User: A phenylalanine stands out among the glutamates on one helix of my target, an ArsR family transcriptional regulator from Halobacteria. How does my minibinder meet it?

The target sequence is MPTEIKRDGPENDDAYSDDAPLTHVFGESGKVKILSALLSERDHDLTISDIHKISGVARSTVYENIGELQEMGLVVKTRERGGSQMYQINTDNEIVDHISKVEELAFERLLELER

The starting binder is SEEIRELIEEIIEELEEIAEELEDEEVREEFRRRIGHLGVRELYEILQEEVDEEPGNEELKRAVRRFWYALALLRSSHSIGALIIALENVKEAV

Here is the predicted structure of the unmutated complex.
Amino acid sequence: MPTEIKRDGPENDDAYSDDAPLTHVFGESGKVKILSALLSERDHDLTISDIHKISGVARSTVYENIGELQEMGLVVKTRERGGSQMYQINTDNEIVDHISKVEELAFERLLELER
Amino acid sequence: SEEIRELIEEIIEELEEIAEELEDEEVREEFRRRIGHLGVRELYEILQEEVDEEPGNEELKRAVRRFWYALALLRSSHSIGALIIALENVKEAV
């Protein structure tokens, strides 16, 4: 087991994806927030419930968007645990590599704007 | 609170020492383990409790959220410098 950091982020109203760097570049769509959540946990697969909690996006919106992210090859299904399908960001996809770089640069810019 | 600011300052000093060892290299797994042993996860939990106790303090809430993002980005080879800056912003907001 890798040394996992517990991922108990803020409550739904203040979910991590609400101020995620990608939203400052692309807007606050559910798809962008879902991607941000999966990128923040890139070493782990997540259930829909995990994605909901981290992204702040309603479960119904996660269900509506996850399929398109899979079709673009950005997200993969990994396994089922206890009847729940798990999902993970696809780090083998060059699109994900470039999105990750955008996220990193946007984050650095956000820090500069604070001071 | 002053106690939290002092803890943040101690962690920043340790991170700066690690950053000098890295120089211009990306963060490696060994350094991530060292950063974890500084108690950054425990610090995050303390700070989240402070946010919960001050629900109207949007500056603190934002700074703590960005500290979390800095921790998450370390796993994608992001430099330790962003983590240091995020903690400095938390220190100013506390």

Reply: Every structure and binding effect here is computed, and none is measured. That residue is target Phe107, which meets Arg66, Tyr69, Ala70 and Leu73 on binder helix 4 and Ala82 on helix 5. Helix 4 also lies along the target's acidic loop around Tyr16.

User: With that binder as the parent sequence, what does tryptophan in place of Arg75 do?

Reply: The mutation is predicted to be damaging. Arg75, in a binder loop, forms a salt bridge with target Asp43 that neutral tryptophan cannot make. The variant has no reliable pose, so its contacts are unknown.

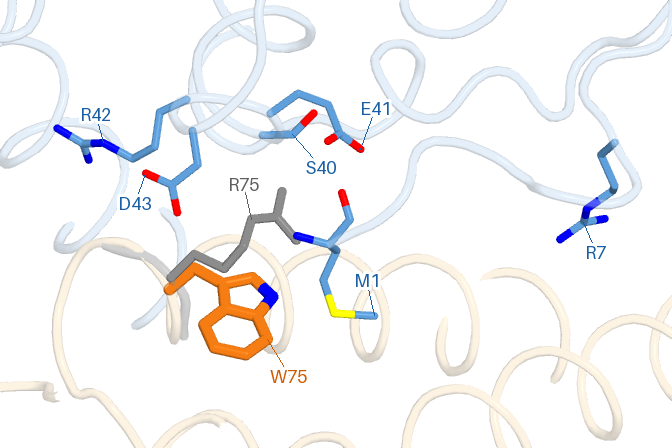
Tryptophan in place of Arg75 near target Arg42 and Asp43, with the old side chain gray, the new one orange and target residues blue. Only one of the repeated predictions is pictured each time, with dashes for its possible hydrogen bonds; some don't hold up in repeat predictions, and the text doesn't count them.

User: What about aspartate in place of Arg41, asparagine in place of Arg62 and lysine in place of His78?

Reply: This variant is predicted to be damaging. The arginines only graze the target, while His78 rests against target Glu108. Removing two positive charges and adding a negative one may suit an acidic site poorly, but no dependable pose shows this.

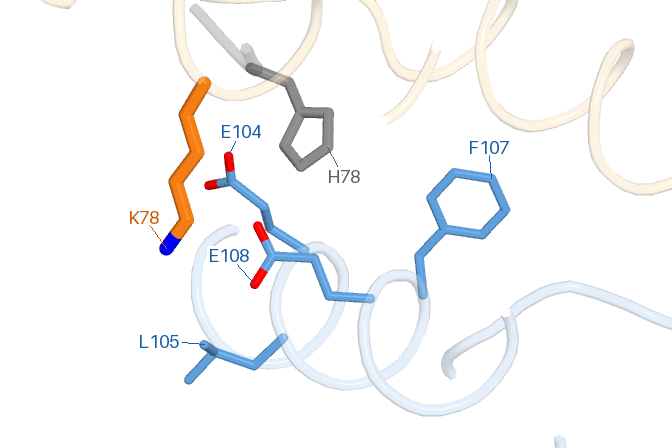
Lysine in place of His78, near target Glu104 and Glu108.

User: And valine in place of Tyr44, with lysines in place of Arg65 and Ala70?

Reply: Together they are predicted to be damaging, and the binder's placement is uncertain. Tyr44 hardly touches the target, but Arg65 pairs with target Asp19 and Ala70 sits against target Phe107, where a long, charged lysine may not fit.

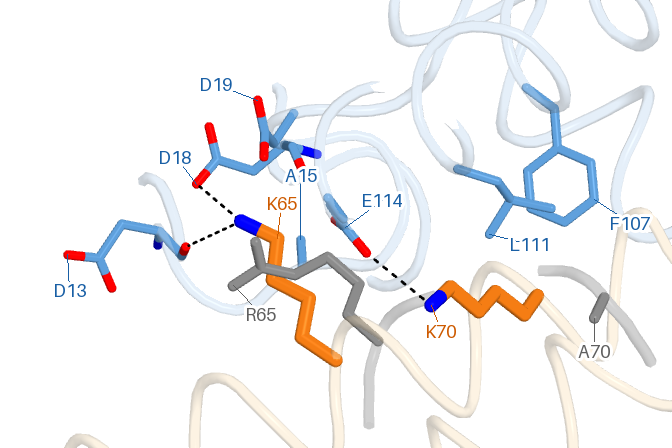
Lysines in place of Arg65 and Ala70, with target Asp19 and Phe107.

User: Suppose phenylalanines go in place of Tyr44 and Trp68, and glycine in place of Arg75?

Reply: The predicted effect is damaging, again without a trustworthy pose. Trp68 covers target Ile5 and Tyr16 with a larger ring than phenylalanine offers, and glycine cannot replace Arg75's salt bridge. Either loss could matter.

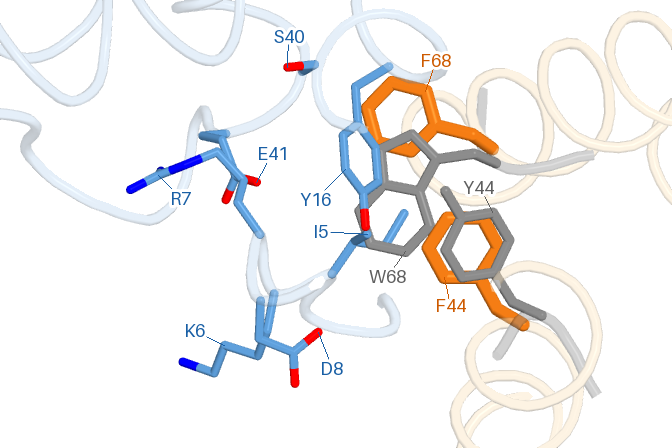
Phenylalanines in place of Tyr44 and Trp68, near target Ile5 and Tyr16.

User: How does leucine in place of Ala82 fare?

Reply: It is predicted to be highly advantageous, and this variant becomes the parent sequence. Alanine touches only Phe107 on the target, whereas leucine also reaches Glu108 and Leu111, probably burying more nonpolar surface. The binder shifts, and its Arg65 and Tyr69 gain hydrogen bonds to the backbone of target Asp18.

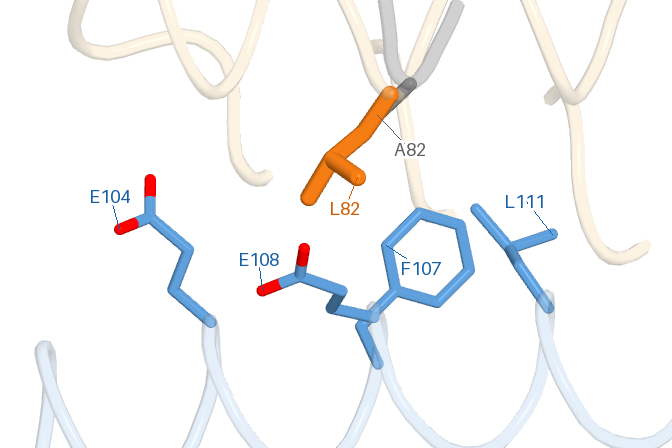
Leucine in place of Ala82, with target Phe107, Glu108 and Leu111.

User: What about glutamine in place of Arg32 and glutamate in place of Leu82?

Reply: The pair is predicted to be severely damaging. Arg32 gives up only a faint contact with target Asp43. Glu82 still meets target Phe107 and Leu111, but brings negative charge close to target Glu108, the likelier problem. The hydrogen bonds to target Asp18 also disappear.

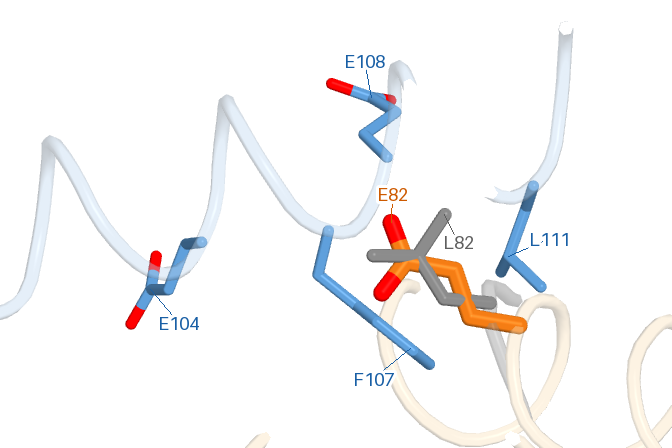
Glutamate in place of Leu82, with target Phe107, Glu108 and Leu111.

User: And leucine in place of Asp52, glutamine in place of Ala70 and asparagine in place of Leu73?

Reply: These are predicted to be very damaging, leaving no credible pose. Asp52 only brushes target Arg7, but Ala70 and Leu73 both contact target Phe107. Polar amides plausibly make a poor cover for that ring.

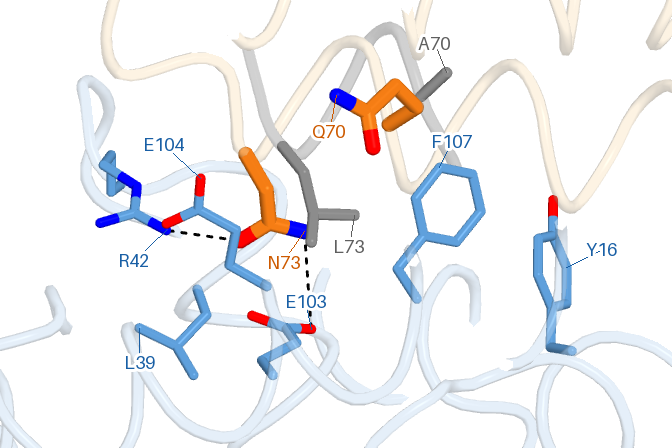
Glutamine in place of Ala70 and asparagine in place of Leu73, near target Phe107.

User: What happens with arginine in place of Lys61 and aspartate in place of Asn89?

Reply: A strongly damaging effect is predicted. Lys61 pairs with target Asp13 and Asp14, while arginine keeps only Asp14. Asp89 turns a marginal contact into a salt bridge with target Arg115, but the binder moves and Tyr69 loses its bond to target Asp18.

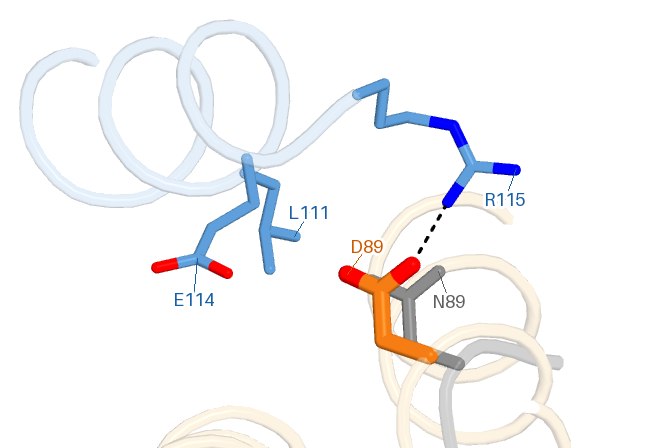
Aspartate in place of Asn89, with target Glu114 and Arg115.

User: What does tyrosine in place of Leu73 do?

Reply: It is predicted to be highly damaging. Leucine lies against target Glu103, Glu104 and Phe107. Tyrosine adds a hydrogen bond to Glu103 but loses Glu104, and both binder bonds to target Asp18 vanish. The ring may be too bulky for helix 4 to seat properly.

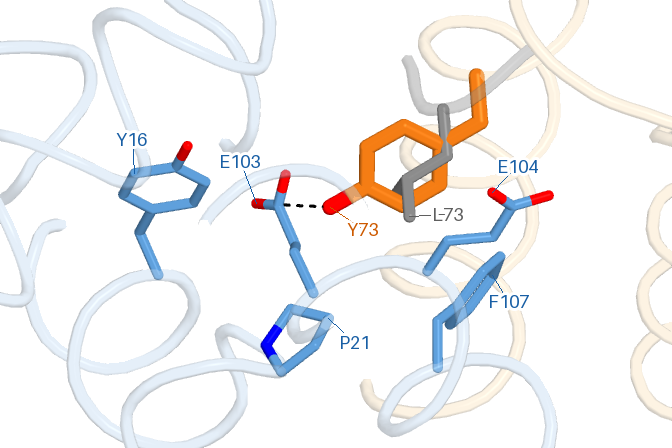
Tyrosine in place of Leu73, with target Glu103, Glu104 and Phe107.

User: And leucine in place of Arg41, on helix 3?

Reply: That mutation is predicted to be severely damaging. Leucine keeps arginine's contact with target Ile5 and adds Met1, so local packing doesn't explain it. Farther away, the binder loses hydrogen bonds to target Asp18 and Glu108.

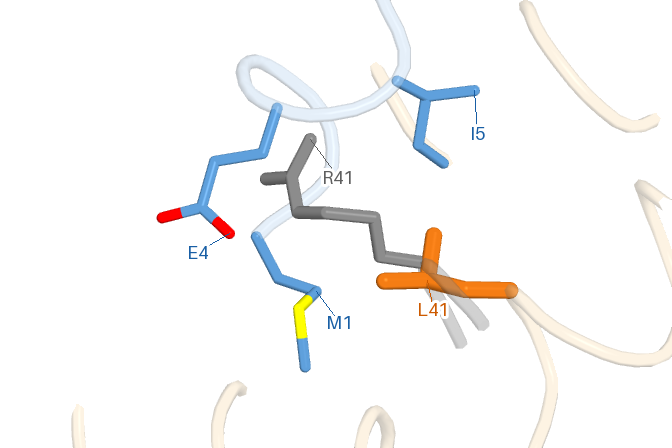
Leucine in place of Arg41, with target Met1 and Ile5.

User: How about glutamate in place of Lys61, threonine in place of Ser79 and tyrosine in place of Leu82?

Reply: This combination is predicted to be very damaging. Tyr82 touches the same residues as leucine, and Thr79, like serine, scarcely reaches target Glu104. The charge reversal is the clearest suspect, since Glu61 trades two salt bridges for likely repulsion from target Asp14.

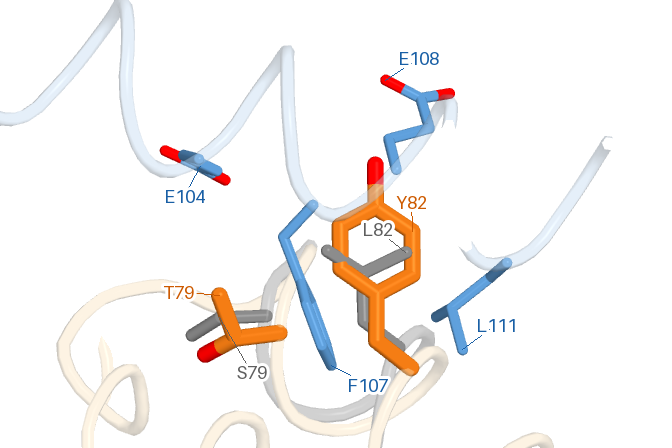
Threonine in place of Ser79 and tyrosine in place of Leu82, near target Glu104 and Phe107.

User: What about alanine in place of Leu73?

Reply: It too is predicted to be highly damaging. Alanine retains target Glu104 but cannot reach Glu103 or Phe107, and the pose changes. Taken with tyrosine, this suggests that the position needs a medium-sized nonpolar side chain.

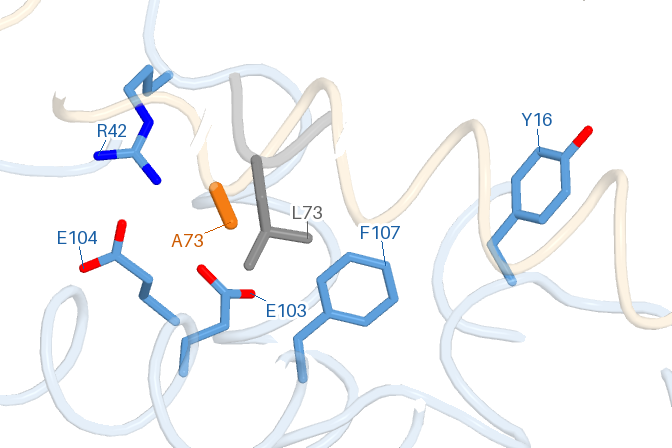
Alanine in place of Leu73, with target Glu103, Glu104 and Phe107.

User: And asparagine in place of Glu45 with glutamine in place of Ser79?

Reply: The prediction is strongly damaging. Neither residue at position 45 makes a lasting contact. Gln79 gains a hydrogen bond to target Glu104, but binder His78 loses touch with that glutamate, perhaps crowded out. Binder contacts with target Tyr16 and Asp18 are lost too.

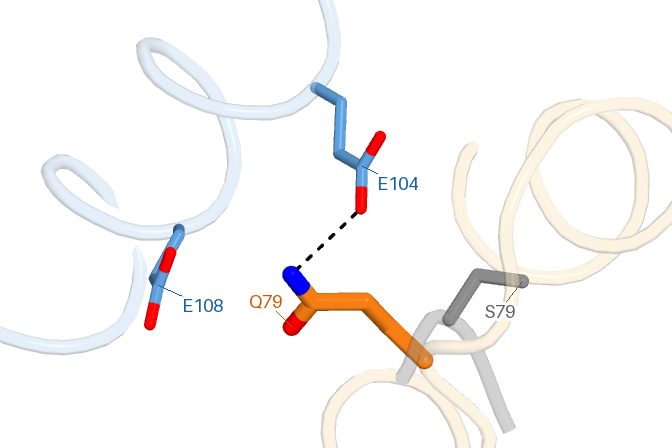
Glutamine in place of Ser79, with target Glu104 and Glu108.

User: What about phenylalanine in place of Tyr44, isoleucine in place of Arg65 and methionine in place of Arg66?

Reply: They are predicted to be severely damaging. Arg65 bonds to the backbone of target Ala15 and Asp18, and Arg66 pairs with target Asp19 and Glu114. Their nonpolar replacements still touch the target but lose all those links, probably explaining the shifted pose. Phe44 also loses tyrosine's contact with target Ile5.

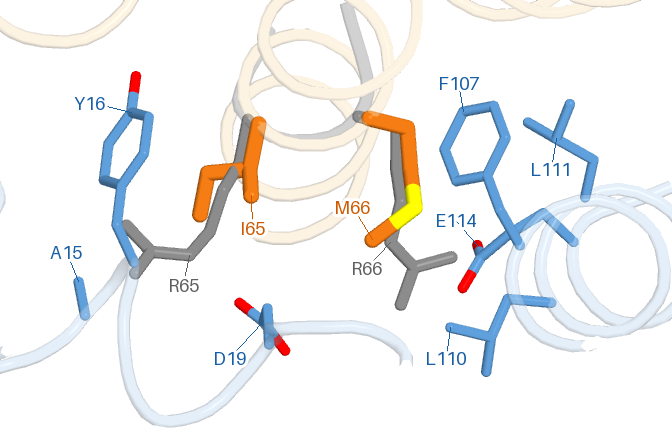
Isoleucine in place of Arg65 and methionine in place of Arg66, near target Asp19 and Glu114.

User: How do lysine in place of Arg62 and glutamine in place of Tyr69 fare?

Reply: The pair is predicted to be advantageous and is carried into the parent sequence. Lys62 touches target Glu114 without arginine's salt bridge. Gln69 still meets target Tyr16, Pro21 and Phe107, but of tyrosine's backbone bonds it keeps only the one to Asp19. Binder Arg66 gains a bond to that same backbone and a contact with target Leu111. The slimmer glutamine may let helix 4 settle better, though neither mutation appears alone.

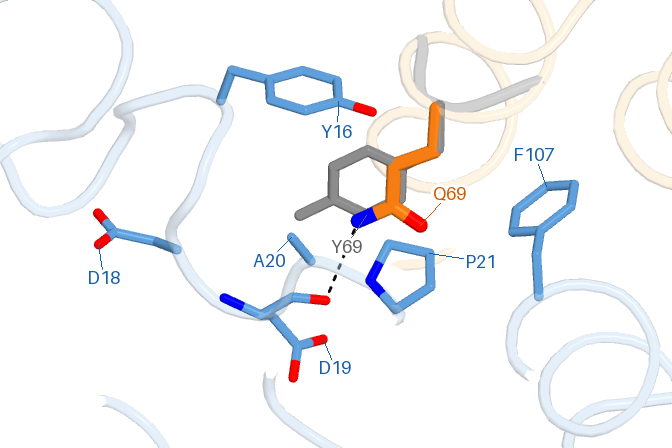
Glutamine in place of Tyr69, with target Tyr16, Asp19, Pro21 and Phe107.

User: And glycine in place of Ala70, lysine in place of Ala72 and isoleucine in place of Leu73?

Reply: This variant is predicted to be advantageous, so it becomes the parent sequence. Gly70 largely gives up alanine's contact with target Phe107. Lys72 keeps target Tyr16 and Ser40 and adds a salt bridge to Glu41. Ile73 keeps target Glu103 and Phe107 while adding Pro21 and Glu104. Charge pairing and broader packing could both contribute.

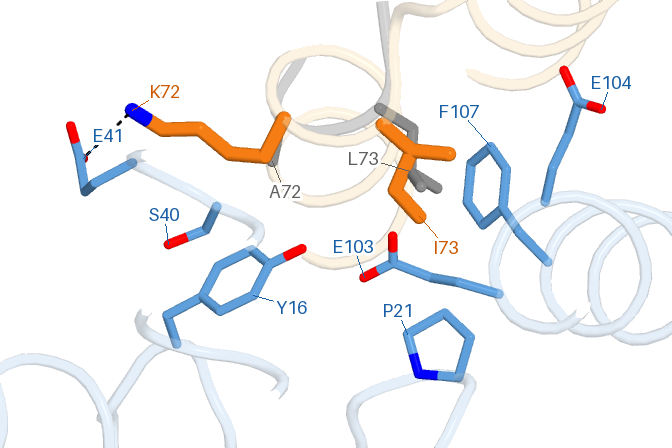
Lysine in place of Ala72 and isoleucine in place of Leu73, with target Pro21, Glu41 and Phe107.

User: Which design is best overall?

Reply: That variant, which is predicted to bind far better than the starting binder, with a confidently modelled interface.

Its sequence is SEEIRELIEEIIEELEEIAEELEDEEVREEFRRRIGHLGVRELYEILQEEVDEEPGNEELKKAVRRFWQGLKILRSSHSIGLLIIALENVKEAV

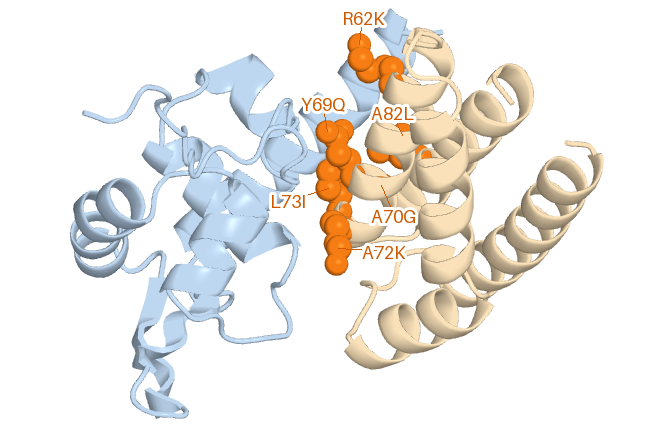
The final complex, with the target pale blue, the binder pale orange and side chains that differ from the start as orange spheres.

User: So what does this target want from a binder?

Reply: The predictions favor medium-sized nonpolar side chains around target Phe107 and Leu111: leucine at binder position 82, the clearest single gain, and leucine or isoleucine at 73, with Ile85 nearby and a small residue at 70.

Around that patch they favor positive charge, although most of this evidence comes from combined mutations. Binder Arg65 holds the target's loop backbone, Arg66 bridges target Asp19 and Glu114, Lys62 and Lys72 pair with target Glu114 and Glu41, and Arg75 ends up with target Asp97 and Glu104. Binder Trp68 and Gln69 cover target Tyr16.

They disfavor acidic residues at 61 or 82, tiny or aromatic residues at 73, and replacing Arg41 with leucine or Arg75 with tryptophan. A new hydrogen bond or salt bridge is no guarantee of a predicted gain when contacts elsewhere are lost.